The target is a rhodanese-like domain-containing protein from Cyanobacteriota: MQSTSKPCCVNISPKEFLNLPNRPILIDVRMEIEYKTFRAPNARLVGMTDVLLGLRSKESRKNRWPQWLQDLTKKRDTPVAIICLAGQRSYLVGEQLAKAGFKEVYNIQGGMMEWCRLGLDVEKGEADAINAVVAAA

The starting binder is a nanobody (VHH): EVQLVESGGGLVQTGGSLRLSCTASGSITSLDFQGWYRQVPGTQYELVAGITSGGETYYEDSVKGRFTISRDNAKNTLYLQMNSLKPEDTGMYYCAGVQLSLLEYSWGQGTQVTVSS

Backbone model:
Amino acid sequence: MQSTSKPCCVNISPKEFLNLPNRPILIDVRMEIEYKTFRAPNARLVGMTDVLLGLRSKESRKNRWPQWLQDLTKKRDTPVAIICLAGQRSYLVGEQLAKAGFKEVYNIQGGMMEWCRLGLDVEKGEADAINAVVAAA
Amino acid sequence: EVQLVESGGGLVQTGGSLRLSCTASGSITSLDFQGWYRQVPGTQYELVAGITSGGETYYEDSVKGRFTISRDNAKNTLYLQMNSLKPEDTGMYYCAGVQLSLLEYSWGQGTQVTVSS
């Protein structure tokens, strides 16, 4: 069920996420060691603390958010999805993003644990922290 | 598939120590990452300490200097030495491991750690 009521984070499964016609930008809020070990394809690491502190002020945001995420504050209709290990941290982050005015926010229910149980593809290793691959998403 | 079994939890007074063990069994080719997670009921899982196959380690800030993660590859056993325990360390501790060659994320049943004042 799609929700348009304000403000909420909508739980979706990994398969539902992959089937979205306008696939959201996927934000991984885990720790860097977890992310580098393995992650969902095209996931972008922004740790939970960095996301939350960047919501507190423009100054914190400038220091903690990658430029592509800062740019989304001017395009808050852009769909975003949040993933963590089991879906709990990412739901908290998603709720805070929705309260901050992001209009279409999803939580990947079950997180990377469910992703792996479903046998879905993963990426490994270092990620390009400066790569603005928004167009590739 | 890999099965993970935790042990070593219990009730301990503030300032005490515990050593958690996590023994892996089953079809093991490699564990690319292993970690200890904890959860206080009604809260999120937290990564407390982690270790990669290459030996890189991670510790949550609140446990640095008090907890030590280590691995005995001959016994397929992951350890968490917990010293100077505090009431806020109370929770259910889980070990987890990832075997990427099989796309397998394994999670143990948990062992309770309770630290009383």

Numbering runs sequentially along each chain, without an antibody scheme. The site spans the target's Met31 to Phe38, Leu85 to Arg89, and Met113 to Lys124. Initially, the binder's CDR1 and CDR2 meet the first stretch, CDR3 touches target Phe38, Leu85, Gly119 and Lys124, and the framework contributes packing and a hydrogen bond to target Glu34. All structures and binding changes here come from a prediction model, with nothing measured.

## Trial 1: Position 98

Mutating the binder's Val98 to Trp, in CDR3, is predicted to be deleterious. Valine packs against target Phe38, whereas the tryptophan variant cannot be placed reliably on the target. The double ring may be too bulky here. The starting design remains the current lead.

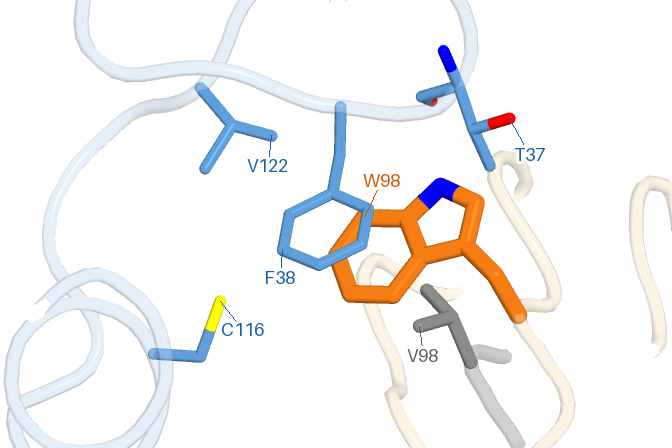
Val98 to Trp near target Phe38 and Cys116, with the old side chain gray, the new one orange and target residues blue. Only one of the repeated predictions is pictured each time, with dashes for its possible hydrogen bonds; the text counts only contacts that most of the models share.

## Trial 2: CDR1 and CDR3

Together, the binder mutations Phe33 to Tyr, Val98 to Phe and Leu103 to Lys are predicted to be beneficial, and all are carried forward.

Tyr33 keeps the packing on target Ile33 and Thr37. Phe98 retains target Phe38 and also reaches Cys116. Where leucine rested on target Gly119, the positive Lys103 forms a salt bridge with target Asp121. Elsewhere, binder Glu56 pairs with target Lys36, and binder Leu100 leaves target Phe38. Broader packing and charge pairing plausibly help, but no single mutation can take the credit.

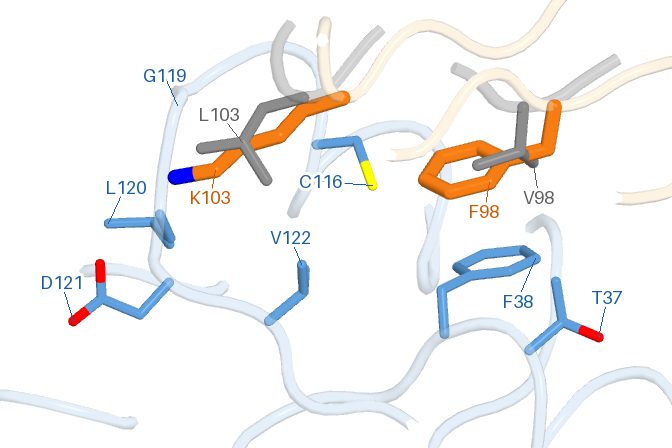
Leu103 to Lys and Val98 to Phe, with target Phe38, Cys116, Gly119 and Asp121.

## Trial 3: Positions 50, 56 and 105

Combining Gly50 to Glu, Glu56 to Trp and Tyr105 to Leu in the binder is predicted to be strongly deleterious. In the current lead, Gly50 grazes target Ile33, Glu56 pairs with target Lys36, and Tyr105 covers target Phe38, Leu85 and Met113. The variant yields no dependable complex, so crowding at 50, a missing charge at 56 and reduced packing at 105 remain only possibilities.

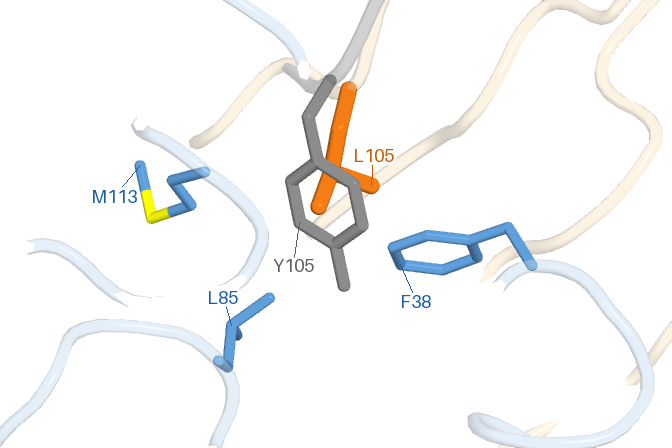
Tyr105 to Leu, overlaid on the current lead's pose, with target Phe38, Leu85 and Met113.

## Trial 4: Position 58

The binder's Tyr58 to Gln, in CDR2, is predicted to be strongly beneficial and gives a new current lead. Glutamine preserves tyrosine's packing on target Met31 and Ile33 while adding a hydrogen bond to the Ile33 backbone. Its flexible chain and terminal amide seem to suit a spot where nonpolar side chains adjoin accessible backbone. Binder Lys103 also gains a hydrogen bond to the backbone of target Leu120.

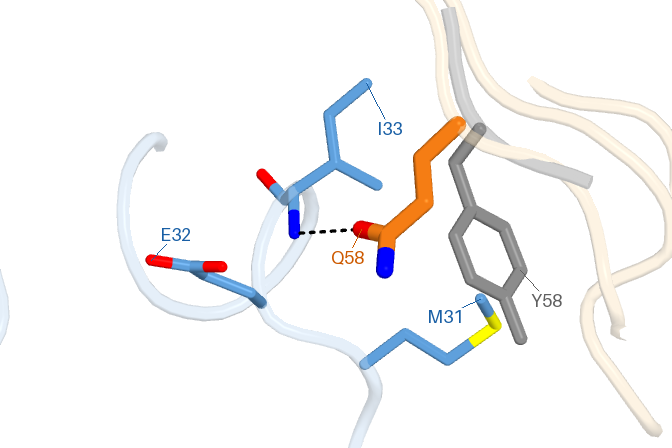
Tyr58 to Gln beside target Met31, Glu32 and Ile33.

## Trial 5: Within CDR3

Phe98 to Tyr, Lys103 to Val and Tyr105 to Ser, made together in the binder, are predicted to be strongly deleterious. Tyr98 keeps both of phenylalanine's contacts. Val103 touches target Cys116 but gives up the Asp121 salt bridge and the backbone hydrogen bonds to Gly119 and Leu120. Little Ser105 has no lasting contact with the hydrophobic patch that tyrosine covered, and binder Glu56 loses its salt bridge. The losses at 103 and 105 are the likeliest causes.

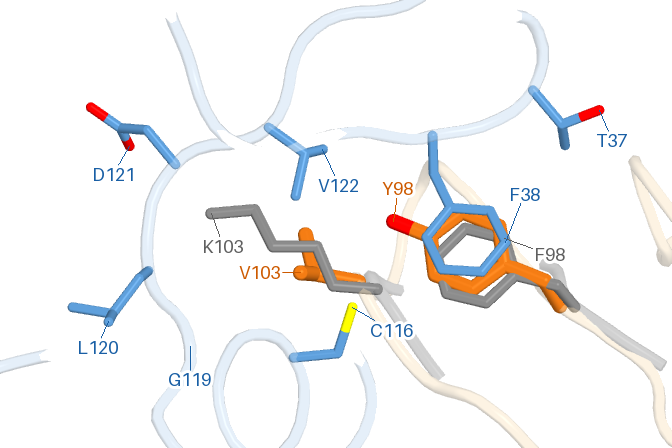
Lys103 to Val and Phe98 to Tyr, with target Phe38, Cys116, Gly119, Leu120 and Asp121.

## Trial 6: Positions 58, 59 and 105

A binder carrying Gln58 to Ile, Tyr59 to Leu and Tyr105 to Phe has a combination predicted to be strongly deleterious. Ile58 still packs on target Met31 and Ile33, but its side chain cannot hydrogen bond. Leu59 loses a faint touch on target Met31, while Phe105 keeps tyrosine's three partners. Binder Lys103 also loses both backbone hydrogen bonds. These polar losses may outweigh the new contacts that binder Tyr33 and Tyr45 make.

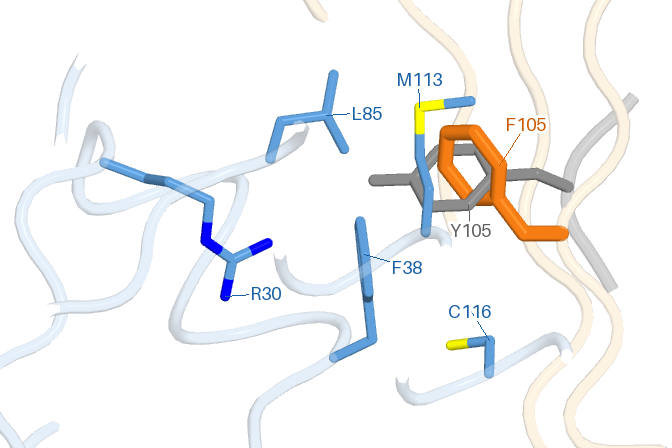
Tyr105 to Phe among target Phe38, Leu85 and Met113.

## Trial 7: Positions 32, 56 and 58

The binder mutations Asp32 to Thr, Glu56 to Trp and Gln58 to Asn are jointly predicted to be strongly deleterious. Thr32 sits more closely against target Thr37, but Trp56 exchanges the salt bridge to target Lys36 for a glancing contact with Ile33. Asn58, one carbon shorter than glutamine, keeps the backbone hydrogen bond yet no longer packs on target Met31. Reach may therefore matter alongside the amide, though this trial does not isolate it.

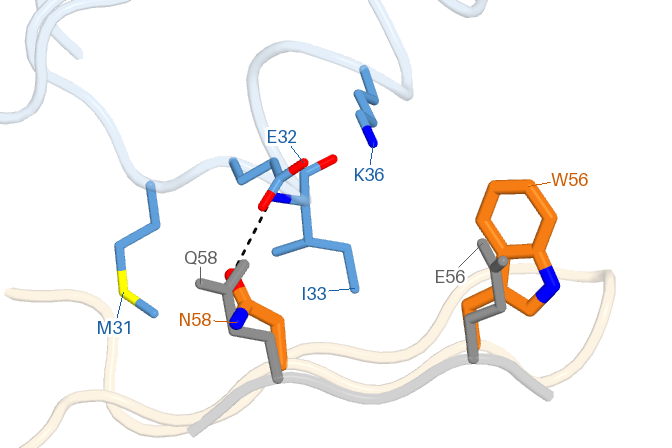
Gln58 to Asn and Glu56 to Trp, with target Met31, Ile33 and Lys36.

## Trial 8: Position 98

On its own, the binder's Phe98 to Leu is predicted to be deleterious. Leucine still meets target Phe38 but falls short of Cys116. Both residues are hydrophobic, so shape probably makes the difference: a phenyl ring spans the two partners, apparently without the excess bulk of tryptophan. Phe98 stays.

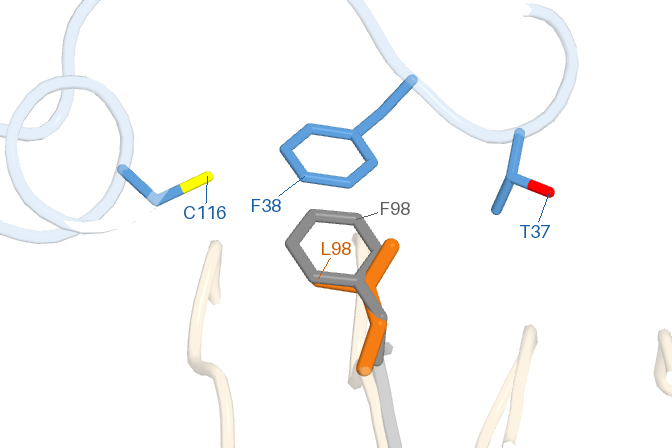
Phe98 to Leu near target Thr37, Phe38 and Cys116.

## Trial 9: Positions 32, 50 and 59

Changing the binder's Asp32 to Asn, Gly50 to Ser and Tyr59 to His is predicted to be strongly deleterious. Asn32 and His59 remain marginal to target Thr37 and Met31, respectively. Ser50 now packs on target Ile33, while binder Tyr33 loses that contact. Even a small side chain at 50 might disturb the local fit, but these modest shifts do not fully explain so large a decline.

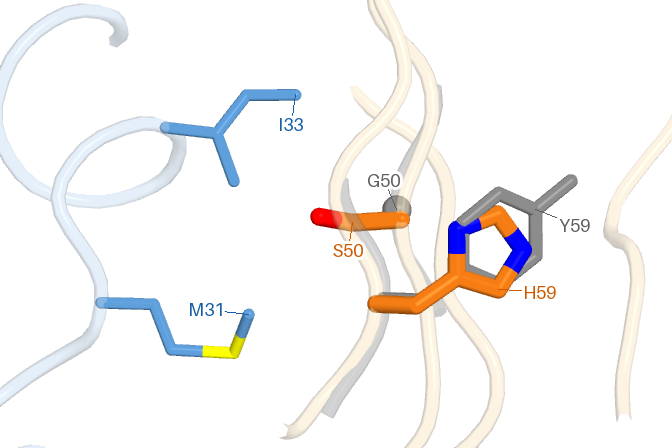
Gly50 to Ser and Tyr59 to His, with target Met31 and Ile33.

## Trial 10: Position 56

Reversing a binder charge with Glu56 to Arg is predicted to be neutral. Glutamate pairs with target Lys36, and arginine pairs with target Glu126 instead. One salt bridge seems to compensate for the other, since this CDR2 position can reach partners of either sign. The current lead keeps Glu56.

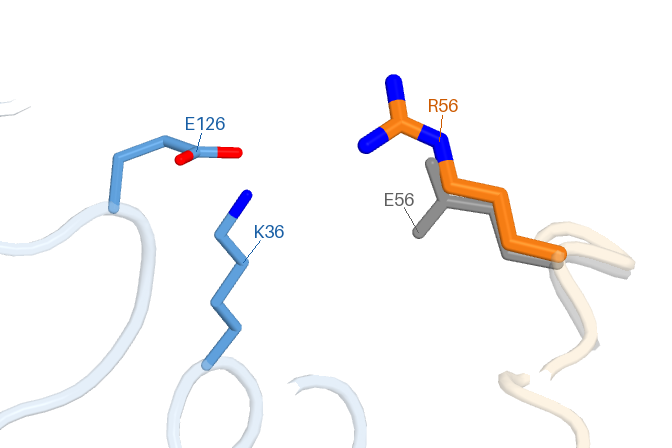
Glu56 to Arg, with target Lys36 and Glu126.

## Trial 11: Positions 58, 103 and 105

The binder combination of Gln58 to His, Lys103 to Leu and Tyr105 to Leu is predicted to be strongly deleterious. It replaces the amide that bonds to target Ile33, the amine that engages target Gly119 to Asp121, and the ring over target Phe38, Leu85 and Met113. The resulting complex is too uncertain for new contacts to be read or blame to be divided.

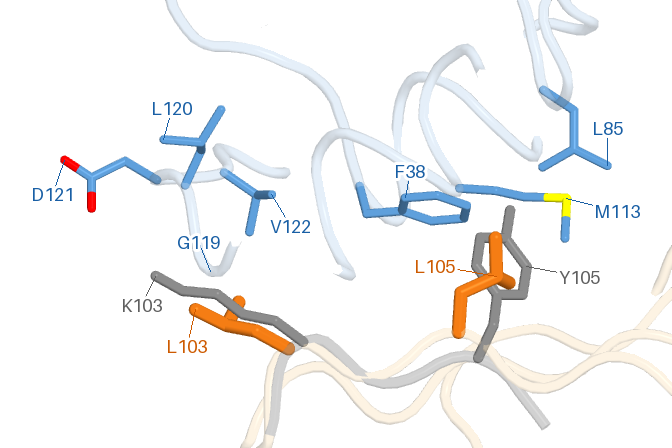
Tyr105 to Leu and Lys103 to Leu, with target Phe38, Leu85, Met113 and Asp121.

## Trial 12: Positions 51, 59 and 98

Ile51 to Tyr, Tyr59 to Ile and Phe98 to Arg in the binder are collectively predicted to be strongly deleterious. Positions 51 and 59 still only brush the target. Arg98 keeps target Phe38 but loses Cys116, and its charge probably suits these nonpolar neighbors poorly. Binder Lys103 also loses its two backbone hydrogen bonds, while binder Glu60 gains packing on target Met31.

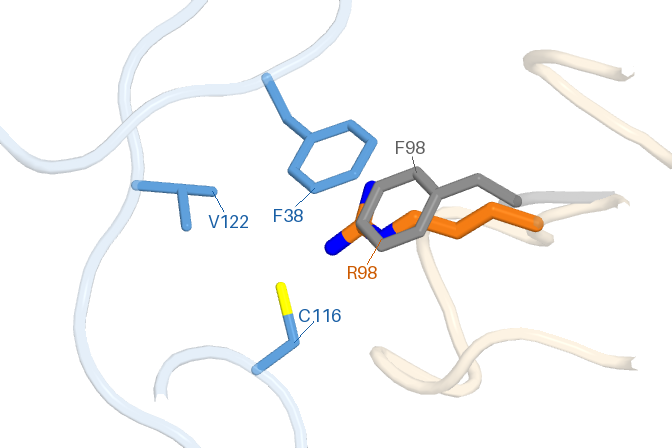
Phe98 to Arg near target Phe38, Cys116 and Val122.

## Trial 13: Positions 52, 59 and 103

Taken together, the binder's Thr52 to Asp, Tyr59 to Asn and Lys103 to Tyr are predicted to be deleterious. Asp52 maintains contact with target Ile33, though it places a charge against that hydrocarbon, and Asn59 stays peripheral. Tyr103 packs on target Cys116, Gly119 and Val122 and still bonds to the Leu120 backbone, but forfeits the Asp121 salt bridge and the Gly119 hydrogen bond.

Binder Glu56 also loses its salt bridge, and binder Trp107 leaves target Met113. The added packing, including binder Glu60 on target Met31, apparently does not make up for these losses.

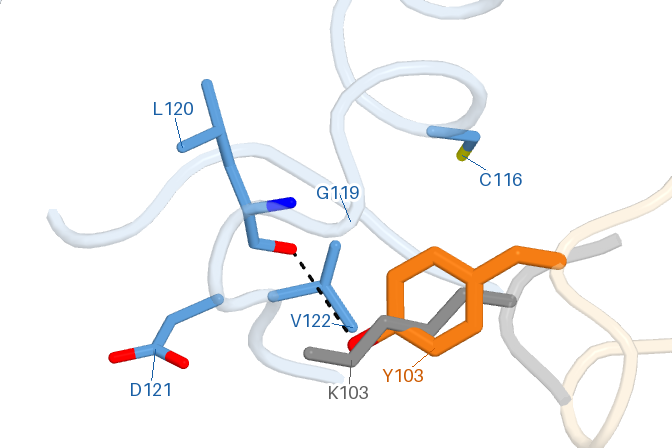
Lys103 to Tyr, with target Cys116, Gly119, Leu120, Asp121 and Val122.

## Trial 14: Positions 33, 34 and 99

Together, the binder mutations Tyr33 to Leu, Gln34 to Met and Gln99 to Arg are predicted to be beneficial, and all enter the current lead. Leu33 retains target Ile33 and Thr37 and adds Glu34, suggesting that a branched aliphatic side chain fits this helix well. Positions 34 and 99 make no persistent target contact before or after, but could act indirectly, so the credit is unresolved. The backbone of binder Tyr45 gains a hydrogen bond to target Arg89, and binder Lys103 now packs on target Cys116.

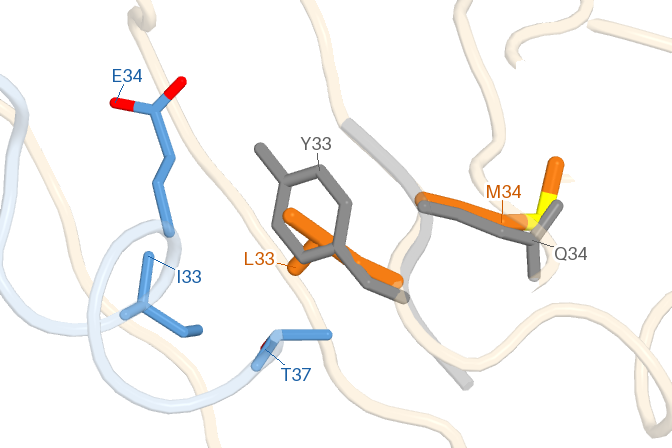
Tyr33 to Leu and Gln34 to Met, with target Ile33, Glu34 and Thr37.

## Trial 15: Position 54

The binder's Gly54 to Glu, in CDR2, is predicted to be neutral. Neither residue engages the target consistently, so the added charge presumably faces solvent. Gly54 is retained.

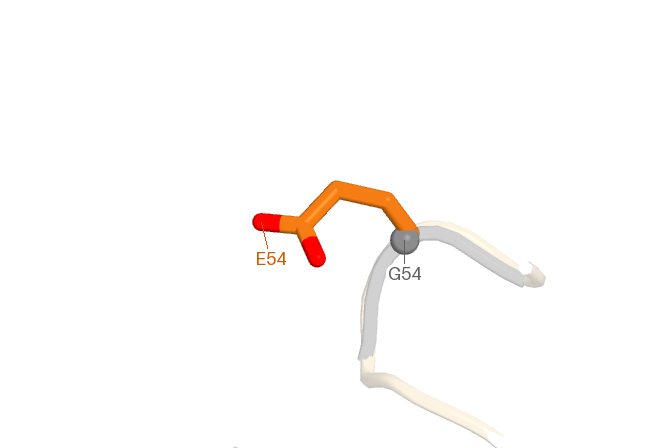
Gly54 to Glu, with no target residue close enough to be drawn.

## What the target wants

The best design comes from trial 14, with Leu33, Met34, Gln58, Phe98, Arg99 and Lys103 differing from the start. It has a confidently modelled interface and is predicted to bind far better than the starting nanobody.

Its sequence is: EVQLVESGGGLVQTGGSLRLSCTASGSITSLDLMGWYRQVPGTQYELVAGITSGGETQYEDSVKGRFTISRDNAKNTLYLQMNSLKPEDTGMYYCAGFRLSLKEYSWGQGTQVTVSS

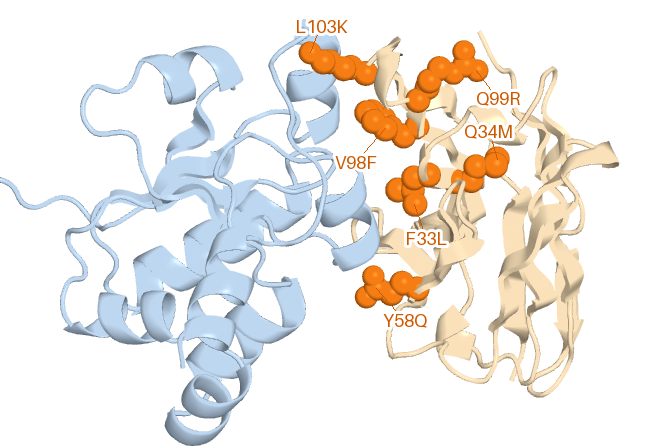
The final complex, with the target pale blue, the binder pale orange and side chains that differ from the start as orange spheres.

Single mutations give the clearest guidance. The predictions favor glutamine at binder position 58, packing on target Met31 and Ile33 while bonding to backbone, and phenylalanine at 98, spanning target Phe38 and Cys116.

With support only from combined mutations, they also favor leucine at binder position 33, an aromatic ring at 105 over target Phe38, Leu85 and Met113, and lysine at 103 bonding to the target's Gly119 and Leu120 backbone. The salt bridges seen earlier from binder Lys103 and Glu56 are not among the final modelled contacts, and position 56 tolerates either charge. The binder's framework residues Tyr37, Gln44, Tyr45, Leu47 and Trp107 complete the interface alongside Thr52 of CDR2, although the framework is never varied.

The predictions argue against tryptophan or leucine at binder position 98. More tentatively, they argue against shortening or removing the amide at 58, removing the charge at 103, shrinking the ring at 105, or adding a side chain at 50.